Sequential mutation of a 72-residue minibinder against bacterial N-formylglutamate amidohydrolase

The target is N-formylglutamate amidohydrolase, a bacterial enzyme, shown here as the chain used for modelling.

Target sequence: MDAVVLSCEHGGNHVPPKYRDSFRDAEQVLASHRGWDPGSLEVAQAFQRSTGAPLVSSTVTRLLVELNRSEGHANHFSQYTRDLPAETKRTINDQYYSPHRAAVQEAVERVRASGKRVIHLALHSFTPELDGEIRTAEIGLLYDPGRPGEKKFCAAWRTRLIALHANMRVRLNYPYLGKADGLTTSLRKKYSDAQYVGIELEVNQRLVTQDDAWQALIADLAQTFLTGVRPAVG

Starting binder sequence: DFDFDDFDFAEYDDPGEMLRELRRRLRREYRRLRRNTGNRRLIRRFERNARRILRYGERVARYMRNGDYPRY

Here is the predicted structure of the unmutated complex.
């Protein structure tokens, strides 16, 4: 028996008013893929509607503090915030970082305490080009292959997606590794394979549009995911 | 082409093993493609995609050796 928890770490590029001076000349960067994951919140909300699951989301720019990196990681604070006073950085963590991480862990713990396995899906998007490298896959499924529950879930999800979209490129642990430092890795340290399946969905930002093709893709992602959570008999 | 899309870059603990298996699989798919088509446009597309996948594999190998892995 599975229950779903959804999270979205980079759903917007909002700068809280008290930190606006740190971002005075950053308007273009804030709007870019460096400031947030375009499309990711829209996908997360569609998954919430389809699954009825709790969604923990943030619309604060990743440039204030990176919710998908542990404290002490070099990329935890951006170039706009890393040189702020230590007390200010602690306040940013207390107001934005720790509450998001705690809310996700609390939702996961509620499912664990009920005796169900958690399927935690974190919704992300990635830029089609980074540092001169073109990234052609449409979908990445990021997980830890040392956890059989995650491996089985992602392999089956990929199969269902390709059955619906024969030409769609769905890659495993691309464009990043699911076992690298991040929110799902931190939760794997606290929960066994039997208790917790943590997956990041990465959608290529090239696909994020305002048309029917994008809406159909979102619907298909949610449908094929949900089939894996509570597989129908037969 | 579809065979290497199911390659799991995180399955390996050793970066040298990961790259060797990636290259071996890409060479196998290249030979299969060449046997089944003379279409030079398809062959060049495979070659471009293979180079991109190898560059990603090399980035993963650097992460495994160094522990430094920026996410963007």
């Amino acid at each position: 028996m599975d229950a779903v928890v959804l999270s979205c770490e980079h759903g917007g590029n909002h700068v809280p008013p008290k930190y606006r001076d740190s971002f005075r000349d950053a308007e273009q960067v804030l709007a870019s893929h460096r400031g947030w994951d375009p499309g990711s919140l829209e996908v997360a909300q569609a998954f919430q509607r389809s699954t009825g699951a709790p969604l923990v989301s943030s619309t604060v720019t990743r440039l204030l503090v990176e919710l998908n990196r542990s404290e002490g990681h070099a990329n935890h604070f951006s170039q706009y915030t890393r040189d702020l006073p230590a007390e200010t950085k602690r306040t940013i963590n207390d107001q934005y970082y720790s509450p998001h991480r705690a809310a996700v862990q609390e939702a996961v713990e509620r499912v664990r305490a009920s005796g169900k396995r958690v399927i935690h899906l974190a919704l992300h998007s990635f830029t089609p080009e980074l540092d001169g490298e073109i990234r052609t896959a449409e979908i990445g499924l990021l997980y830890d292959p040392g956890r059989p529950g995650e491996k089985k879930f992602c392999a089956a999800w990929r199969t269902r997606l390709i059955a619906l979209h024969a030409n769609m490129r769905v890659r495993l642990n691309y464009p990043y590794l699911g076992k690298a430092d991040g929110l799902t890795t931190s939760l794997r340290k606290k929960y066994s394979d039997a208790q917790y399946v943590g997956i990041e969905l990465e959608v290529n930002q090239r696909l994020v549009t305002q048309d029917d093709a994008w809406q159909a893709l979102i619907a298909d992602l949610a449908q094929t995911f949900l089939t894996g959570v509570r597989p129908a008999v037969g | 082409d579809f065979d290497f899309d199911d390659f799991d870059f995180a399955e390996y603990d050793d970066p040298g093993e990961m790259l060797r298996e990636l290259r071996r699989r890409l060479r196998r798919e290249y030979r299969r493609l060449r046997r089944n088509t003379g279409n030079r446009r398809l062959i060049r597309r495979f070659e471009r995609n293979a180079r991109r996948i190898l560059r990603y594999g090399e980035r993963v190998a650097r992460y495994m050796r160094n522990g430094d892995y920026p996410r963007y």

The complexes described here are generated by a model and the binding outcomes are computed from them; nothing has been measured.

Round 1 introduces F9P, in the binder's N-terminal loop. Benchmarked against the best design so far, the F9P variant is predicted to rank lower for binding. F9 makes only light contact with the target's L172, N173 and L177, while P9 packs on L177 alone. Nearby, Y12 loses its backbone hydrogen bond to the target's K179. The loss of the aromatic ring may matter here, though the contacts at position 9 change little. The starting design stays in place.

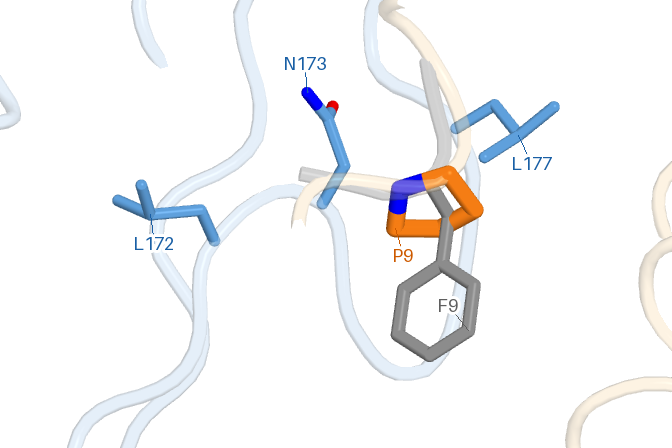
Close-up of F9P, with the old side chain in gray, the new one in orange and target residues L172, N173 and L177 in blue. Dashes in these pictures mark polar contacts in a single prediction; the discussion ignores those that don't recur across predictions.

Round 2 combines D1M + Y56T + Y69D, at the N-terminus, on the second helix and in the C-terminal loop. With these three mutations, the binder is predicted to grip the target better. Residue 1 touches nothing steadily before or after. The Y56 side chain hydrogen-bonds to the backbone of the target's N173, P175 and Y176; T56 instead hydrogen-bonds to the target's E133 and still packs on Y174. Y69 packs on Y176 and A180, whereas D69 keeps the Y176 contact and adds a backbone hydrogen bond to N75. An acid at position 69 may also suit the nearby positive charge of the target's R69, but the three effects cannot be separated. All three mutations are carried forward.

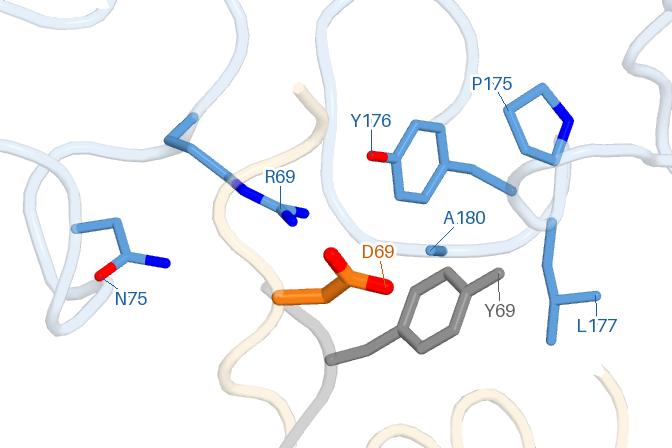
Close-up of Y69D with target residues R69, N75, P175, Y176, L177 and A180.

Round 3 introduces E11Y, in the N-terminal loop. On the matter of E11Y, predicted binding suffers badly. E11 forms a salt bridge with the target's K151 and packs on P145; Y11 has no salt bridge and only grazes P145. The likely reason is that tyrosine cannot supply the negative charge that K151 pairs with. E11 is retained.

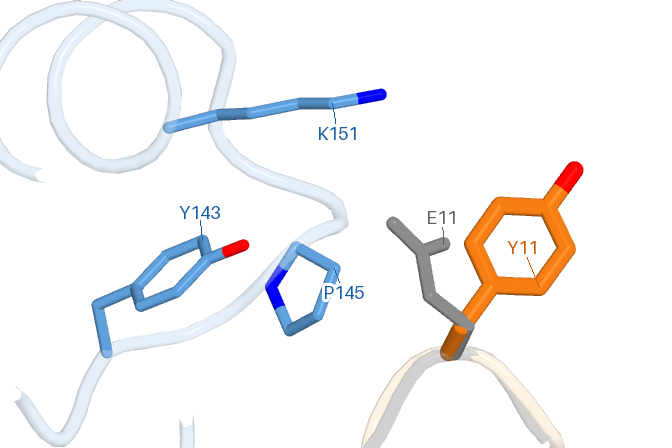
Close-up of E11Y with target residues Y143, P145 and K151.

Round 4 combines A10I + T56H + R59L, one loop mutation and two on the second helix. The verdict on this variant is that it is predicted to bind the target far worse. A10 packs on the target's P145, N173 and K179 and makes a backbone hydrogen bond to K179, but I10 keeps only the N173 contact. H56 retains the hydrogen bond to E133 and packs more widely than T56. L59 still packs on E133 but gives up arginine's salt bridge with it, along with a hydrogen bond to the backbone of P175. Excess bulk at position 10 and lost charge at position 59 are both plausible causes, and the round does not separate them. None of the three is kept.

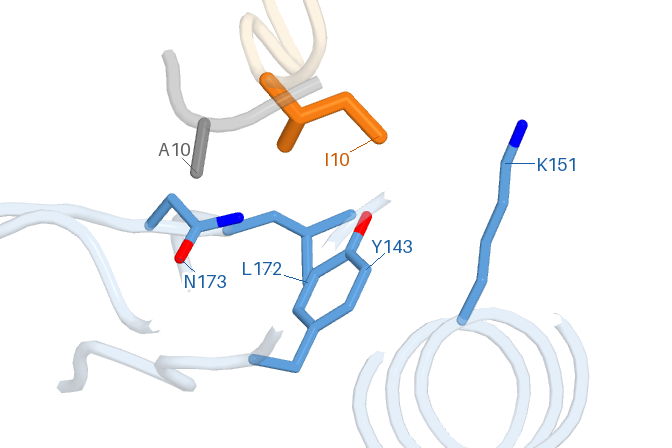
Close-up of A10I, the old binder laid onto the new pose, with target residues Y143, K151, L172 and N173.

Round 5 introduces F9L. Set beside the best design so far, the F9L variant is predicted to rank lower for binding. Leucine makes the same faint contacts with the target's N173 and L177 as phenylalanine does, and other binder residues even gain some, including a salt bridge from D6 to the target's R158. The contacts therefore do not explain the result; as with proline, the missing aromatic ring is a possible factor. F9 stays.

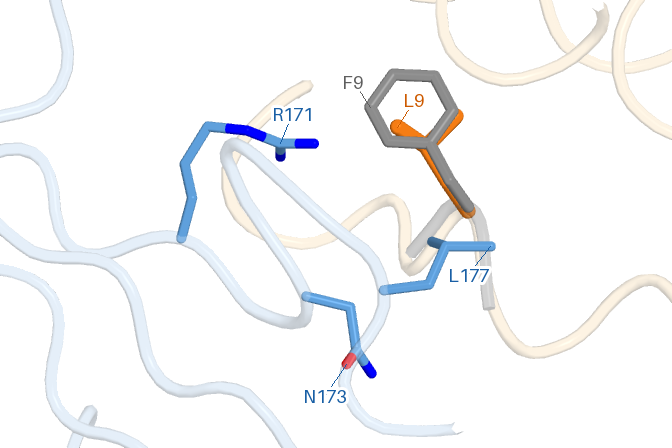
Close-up of F9L with target residues R171, N173 and L177.

Round 6 combines R59I + D68K + R71V, on the second helix and in the C-terminal loop. With these mutations, the binder is predicted to grip the target far worse, and its modelled pose shifts. I59 packs on the target's E133 without the salt bridge. K68 loses the hydrogen bond that D68 makes to N75. The largest change is at position 71, where arginine forms a salt bridge with the target's E200, hydrogen-bonds to the backbone of L177 and packs on R69 and Y176; V71 merely brushes L130. Valine is short and uncharged, which probably accounts for those lost contacts, but the outcome belongs to the group. The binder reverts to R59, D68 and R71.

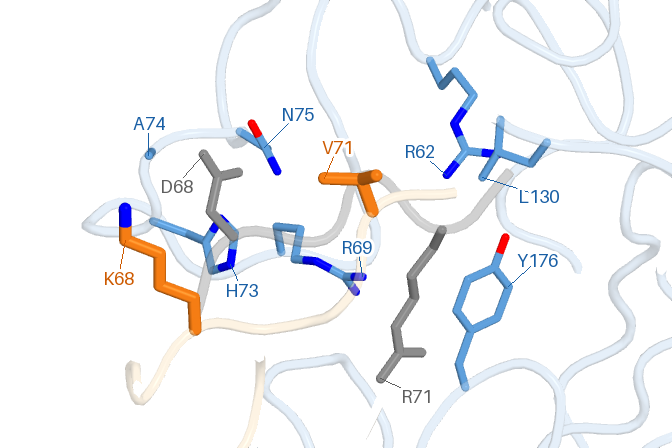
Close-up of R71V and D68K with target residues R62, R69, H73, A74, N75, L130 and Y176.

Round 7 introduces T56K, on the second helix. On the matter of T56K, predicted binding falls sharply. T56 hydrogen-bonds to the target's E133 and packs on Y174, while K56 has only loose contact with E133, Y174 and P175. Lysine's charge is opposite to that of E133, yet no salt bridge appears in the model; its long, flexible chain may simply fit this spot less well. T56 remains.

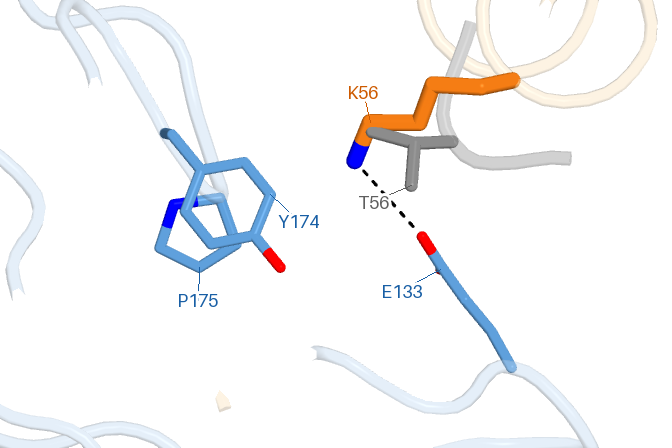
Close-up of T56K with target residues E133, Y174 and P175.

Round 8 combines D3T + D13P + R71M, two mutations in the N-terminal loop and one in the C-terminal loop. The outcome for this variant is that it is predicted to bind the target far worse. The model finds no placement reliable enough for its new contacts to be read. In the best design so far, D3 has no steady contact, D13 forms a salt bridge with the target's K179, and R71 has its salt bridge with E200. Losing two charged pairings is a reasonable suspicion, but no single mutation can be blamed. All three are dropped.

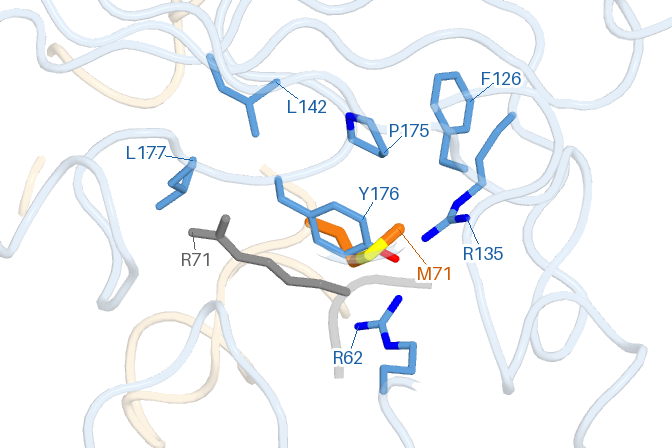
Close-up of R71M, the variant laid onto the earlier design's pose, with target residues R62, F126, R135, L142, P175, Y176 and L177.

Round 9 introduces E11D. Measured computationally against the best design so far, the E11D variant is predicted to rank far lower for binding. D11 keeps the salt bridge with the target's K151 but no longer packs on P145, and A10 loses its packing on K179. Negative charge alone thus seems insufficient at this position; aspartate's shorter side chain may be the problem. E11 stays.

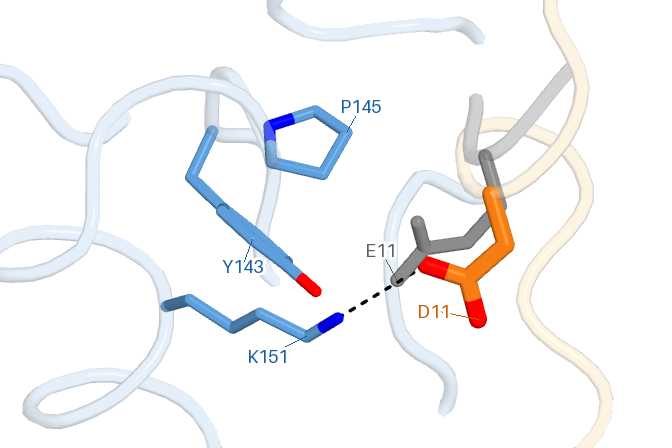
Close-up of E11D with target residues Y143, P145 and K151.

Round 10 introduces A10S, in the same loop. With A10S, the binder is predicted to grip the target far worse. S10 keeps the backbone hydrogen bond to the target's K179 and the packing on P145 and N173, and it gains a hydrogen bond to N173. It loses the packing on K179, and neighbouring D8 and E11 lose contacts with L172 and P145. Even a small polar group may be unwelcome here, although the modest contact changes do not fully explain so large a drop. A10 is retained.

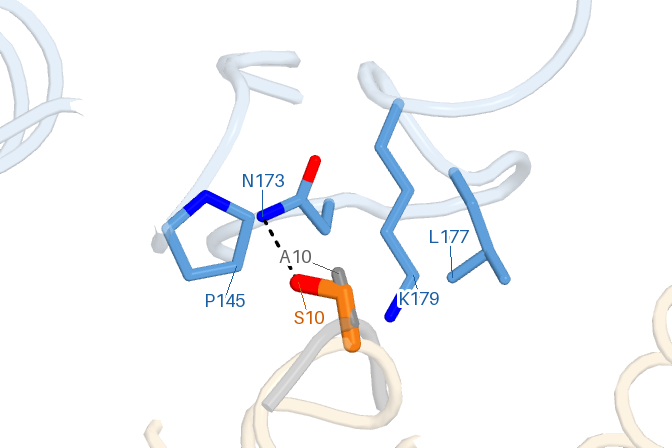
Close-up of A10S with target residues P145, N173, L177 and K179.

Round 11 introduces V60T, on the second helix. On the matter of V60T, predicted binding improves. Both side chains pack on the target's L177. Elsewhere A10 gains packing on L177 and P70 on Y176, while R55 loses E133 and D68 loses its hydrogen bond to N75. Threonine is close to valine in size, which may be why the L177 contact survives, but the contacts do not clearly account for the gain. V60T joins the best design.

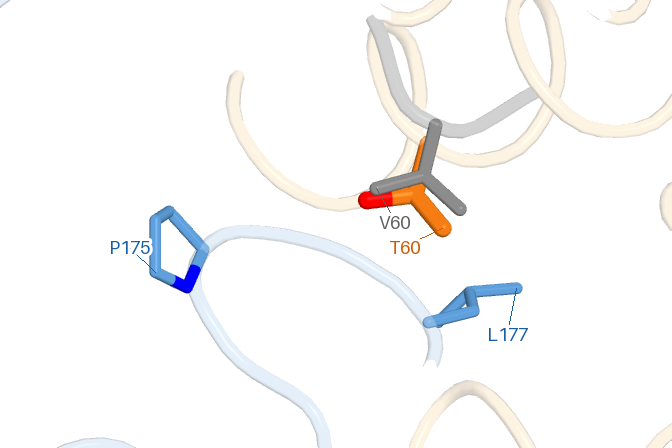
Close-up of V60T with target residues P175 and L177.

Round 12 introduces P70A, in the C-terminal loop. The finding for P70A is that it is predicted to bind the target far worse. P70 packs on the target's Y176; A70 has only weak contact with R62, N75 and Y176. D69 beside it also loses its salt bridge with R69 and its packing on Y176. Alanine is probably too small to fill proline's place. P70 stays.

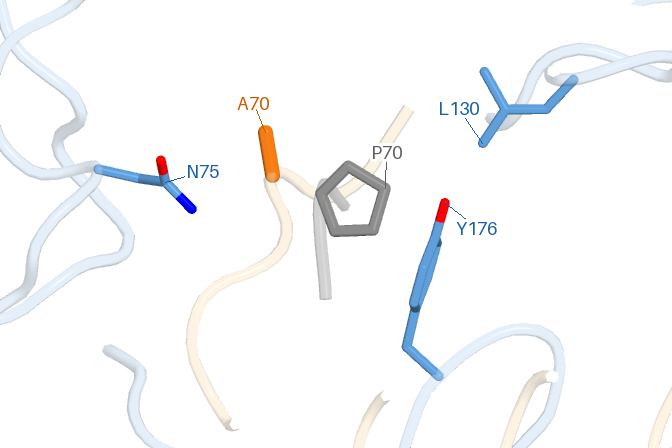
Close-up of P70A with target residues N75, L130 and Y176.

Round 13 introduces D8Y, in the N-terminal loop. Compared with the best design so far, the D8Y variant is predicted to rank far lower for binding. D8 hydrogen-bonds to the target's Y143 and N173 and packs on Y143 and L172. The variant has no dependable modelled pose, so what Y8 would touch is unknown. Tyrosine is much larger than aspartate and lacks its charge, and either difference could be disruptive. D8 is kept.

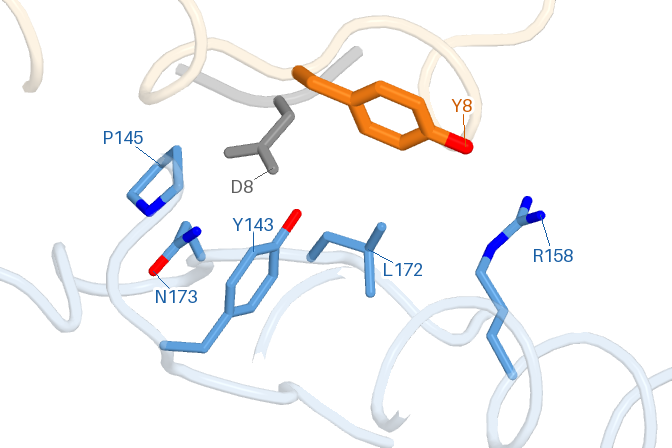
Close-up of D8Y with target residues Y143, P145, R158, L172 and N173.

Round 14 introduces P70L. With P70L, the binder is predicted to grip the target far worse. L70 packs on the target's N75 rather than Y176, D69 also loses Y176, and G67 loses its backbone hydrogen bond to H73. Leucine is larger than alanine and still nonpolar, so proline's compact ring may matter more than greasiness alone. P70 stays again.

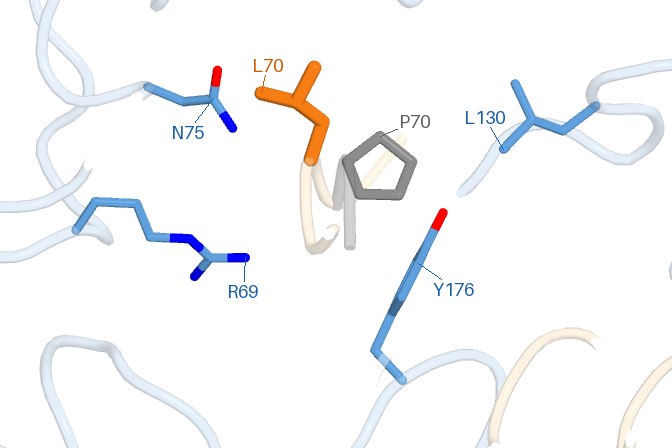
Close-up of P70L with target residues R69, N75, L130 and Y176.

Round 15 introduces N49E, on the second helix. On the matter of N49E, predicted binding improves. N49 has no steady contact with the target, whereas E49 forms a salt bridge with R169 and both hydrogen-bonds to and packs on T136. F9 now packs on the target's Y174, and R52 on I134. The new negative charge facing R169 is the likeliest reason. N49E is carried forward.

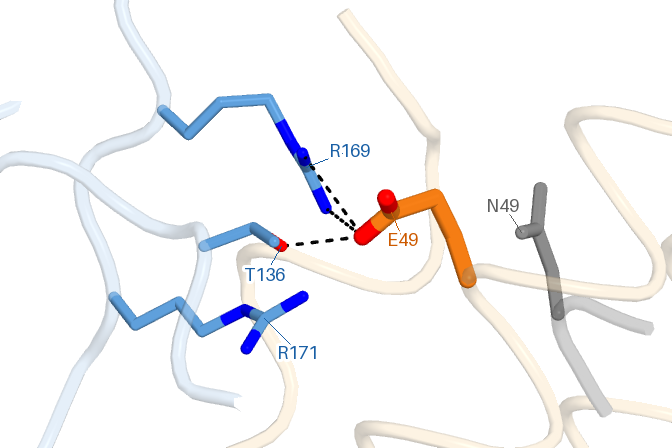
Close-up of N49E with target residues T136, R169 and R171.

Round 16 combines A10D + E11A + Y72F, two mutations in the N-terminal loop and one in the C-terminal loop. The result for this variant is that it is predicted to bind the target far worse, with no pose firm enough to interpret. A10 sits against the target's P145, N173, L177 and K179, E11 pairs with K151, and Y72 packs on H33, R34, R62 and L130. Losing the E11 charge is one plausible contributor, but the three cannot be told apart. All are discarded.

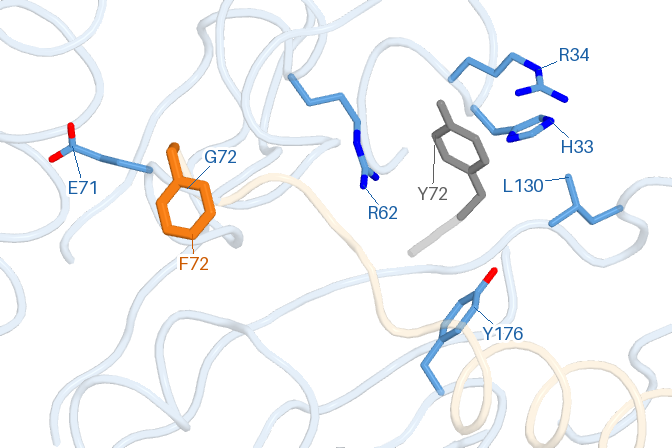
Close-up of Y72F, the variant laid onto the earlier design's pose, with target residues H33, R34, R62, E71, G72, L130 and Y176.

Round 17 introduces A10Y. Against the best design so far, the A10Y variant is predicted to rank far lower for binding. Again the model gives no trustworthy pose, so the new contacts cannot be described. Alanine lies close to four target residues, and a side chain as large as tyrosine probably cannot be accommodated there. A10 stays.

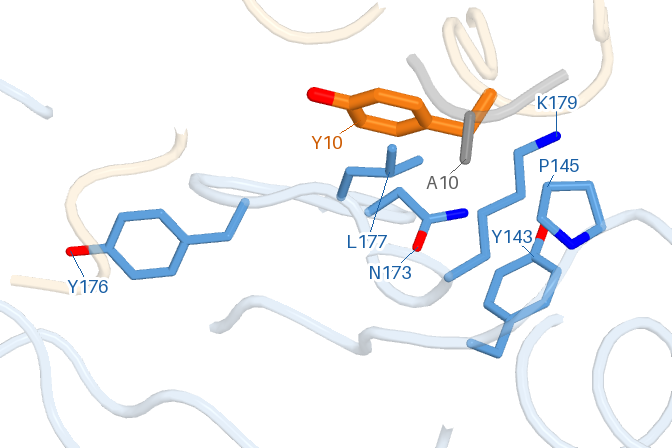
Close-up of A10Y with target residues Y143, P145, N173, Y176, L177 and K179.

The overall best is therefore the design from round 15, which carries D1M, Y56T, Y69D, V60T and N49E. It is predicted to bind far better than the starting design.

Best binder sequence: MFDFDDFDFAEYDDPGEMLRELRRRLRREYRRLRRNTGNRRLIRRFEREARRILRTGERTARYMRNGDDPRY

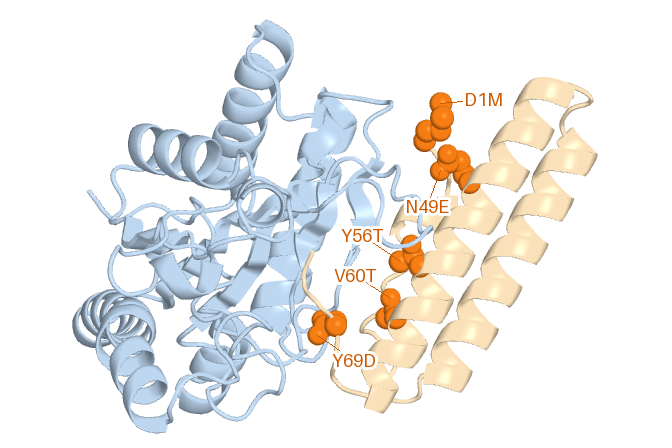
The whole final complex, with the target in pale blue, the binder in pale orange and the side chains that differ from the start as orange spheres.

Taken together, the predictions favor a binder that matches this target's charges while fitting closely around its P145, Y174, Y176 and L177. In the N-terminal loop, position 11 calls for glutamate, with both the charge to pair with the target's K151 and the length to pack on P145; aspartate and tyrosine each fail alone. Position 10 favors alanine: serine and tyrosine each do far worse alone, and isoleucine and aspartate appear only in losing groups. Position 8 favors aspartate over tyrosine, and position 9 favors phenylalanine over proline or leucine.

On the second helix, glutamate at position 49 suits the target's R169 and T136. Threonine serves well at position 56, where lysine does not, and is also favored over valine at position 60. Arginine at position 59 pairs with the target's E133; its replacements were tried only in groups, so its importance is likely but not isolated.

In the C-terminal loop, proline at position 70 is strongly favored over alanine and leucine. R71, which pairs with the target's E200, and Y72, which packs among H33, R34, R62 and L130, look valuable, but they too were changed only alongside other residues. Aspartate at position 69 arrived in a favorable group, so its own share is unknown.

The things to avoid are bulk or added polarity at position 10, a shortened or uncharged side chain at position 11, and the loss of proline at position 70. A surviving contact is no guarantee either: E11D keeps its salt bridge and A10S gains a hydrogen bond, yet both are predicted to bind far worse.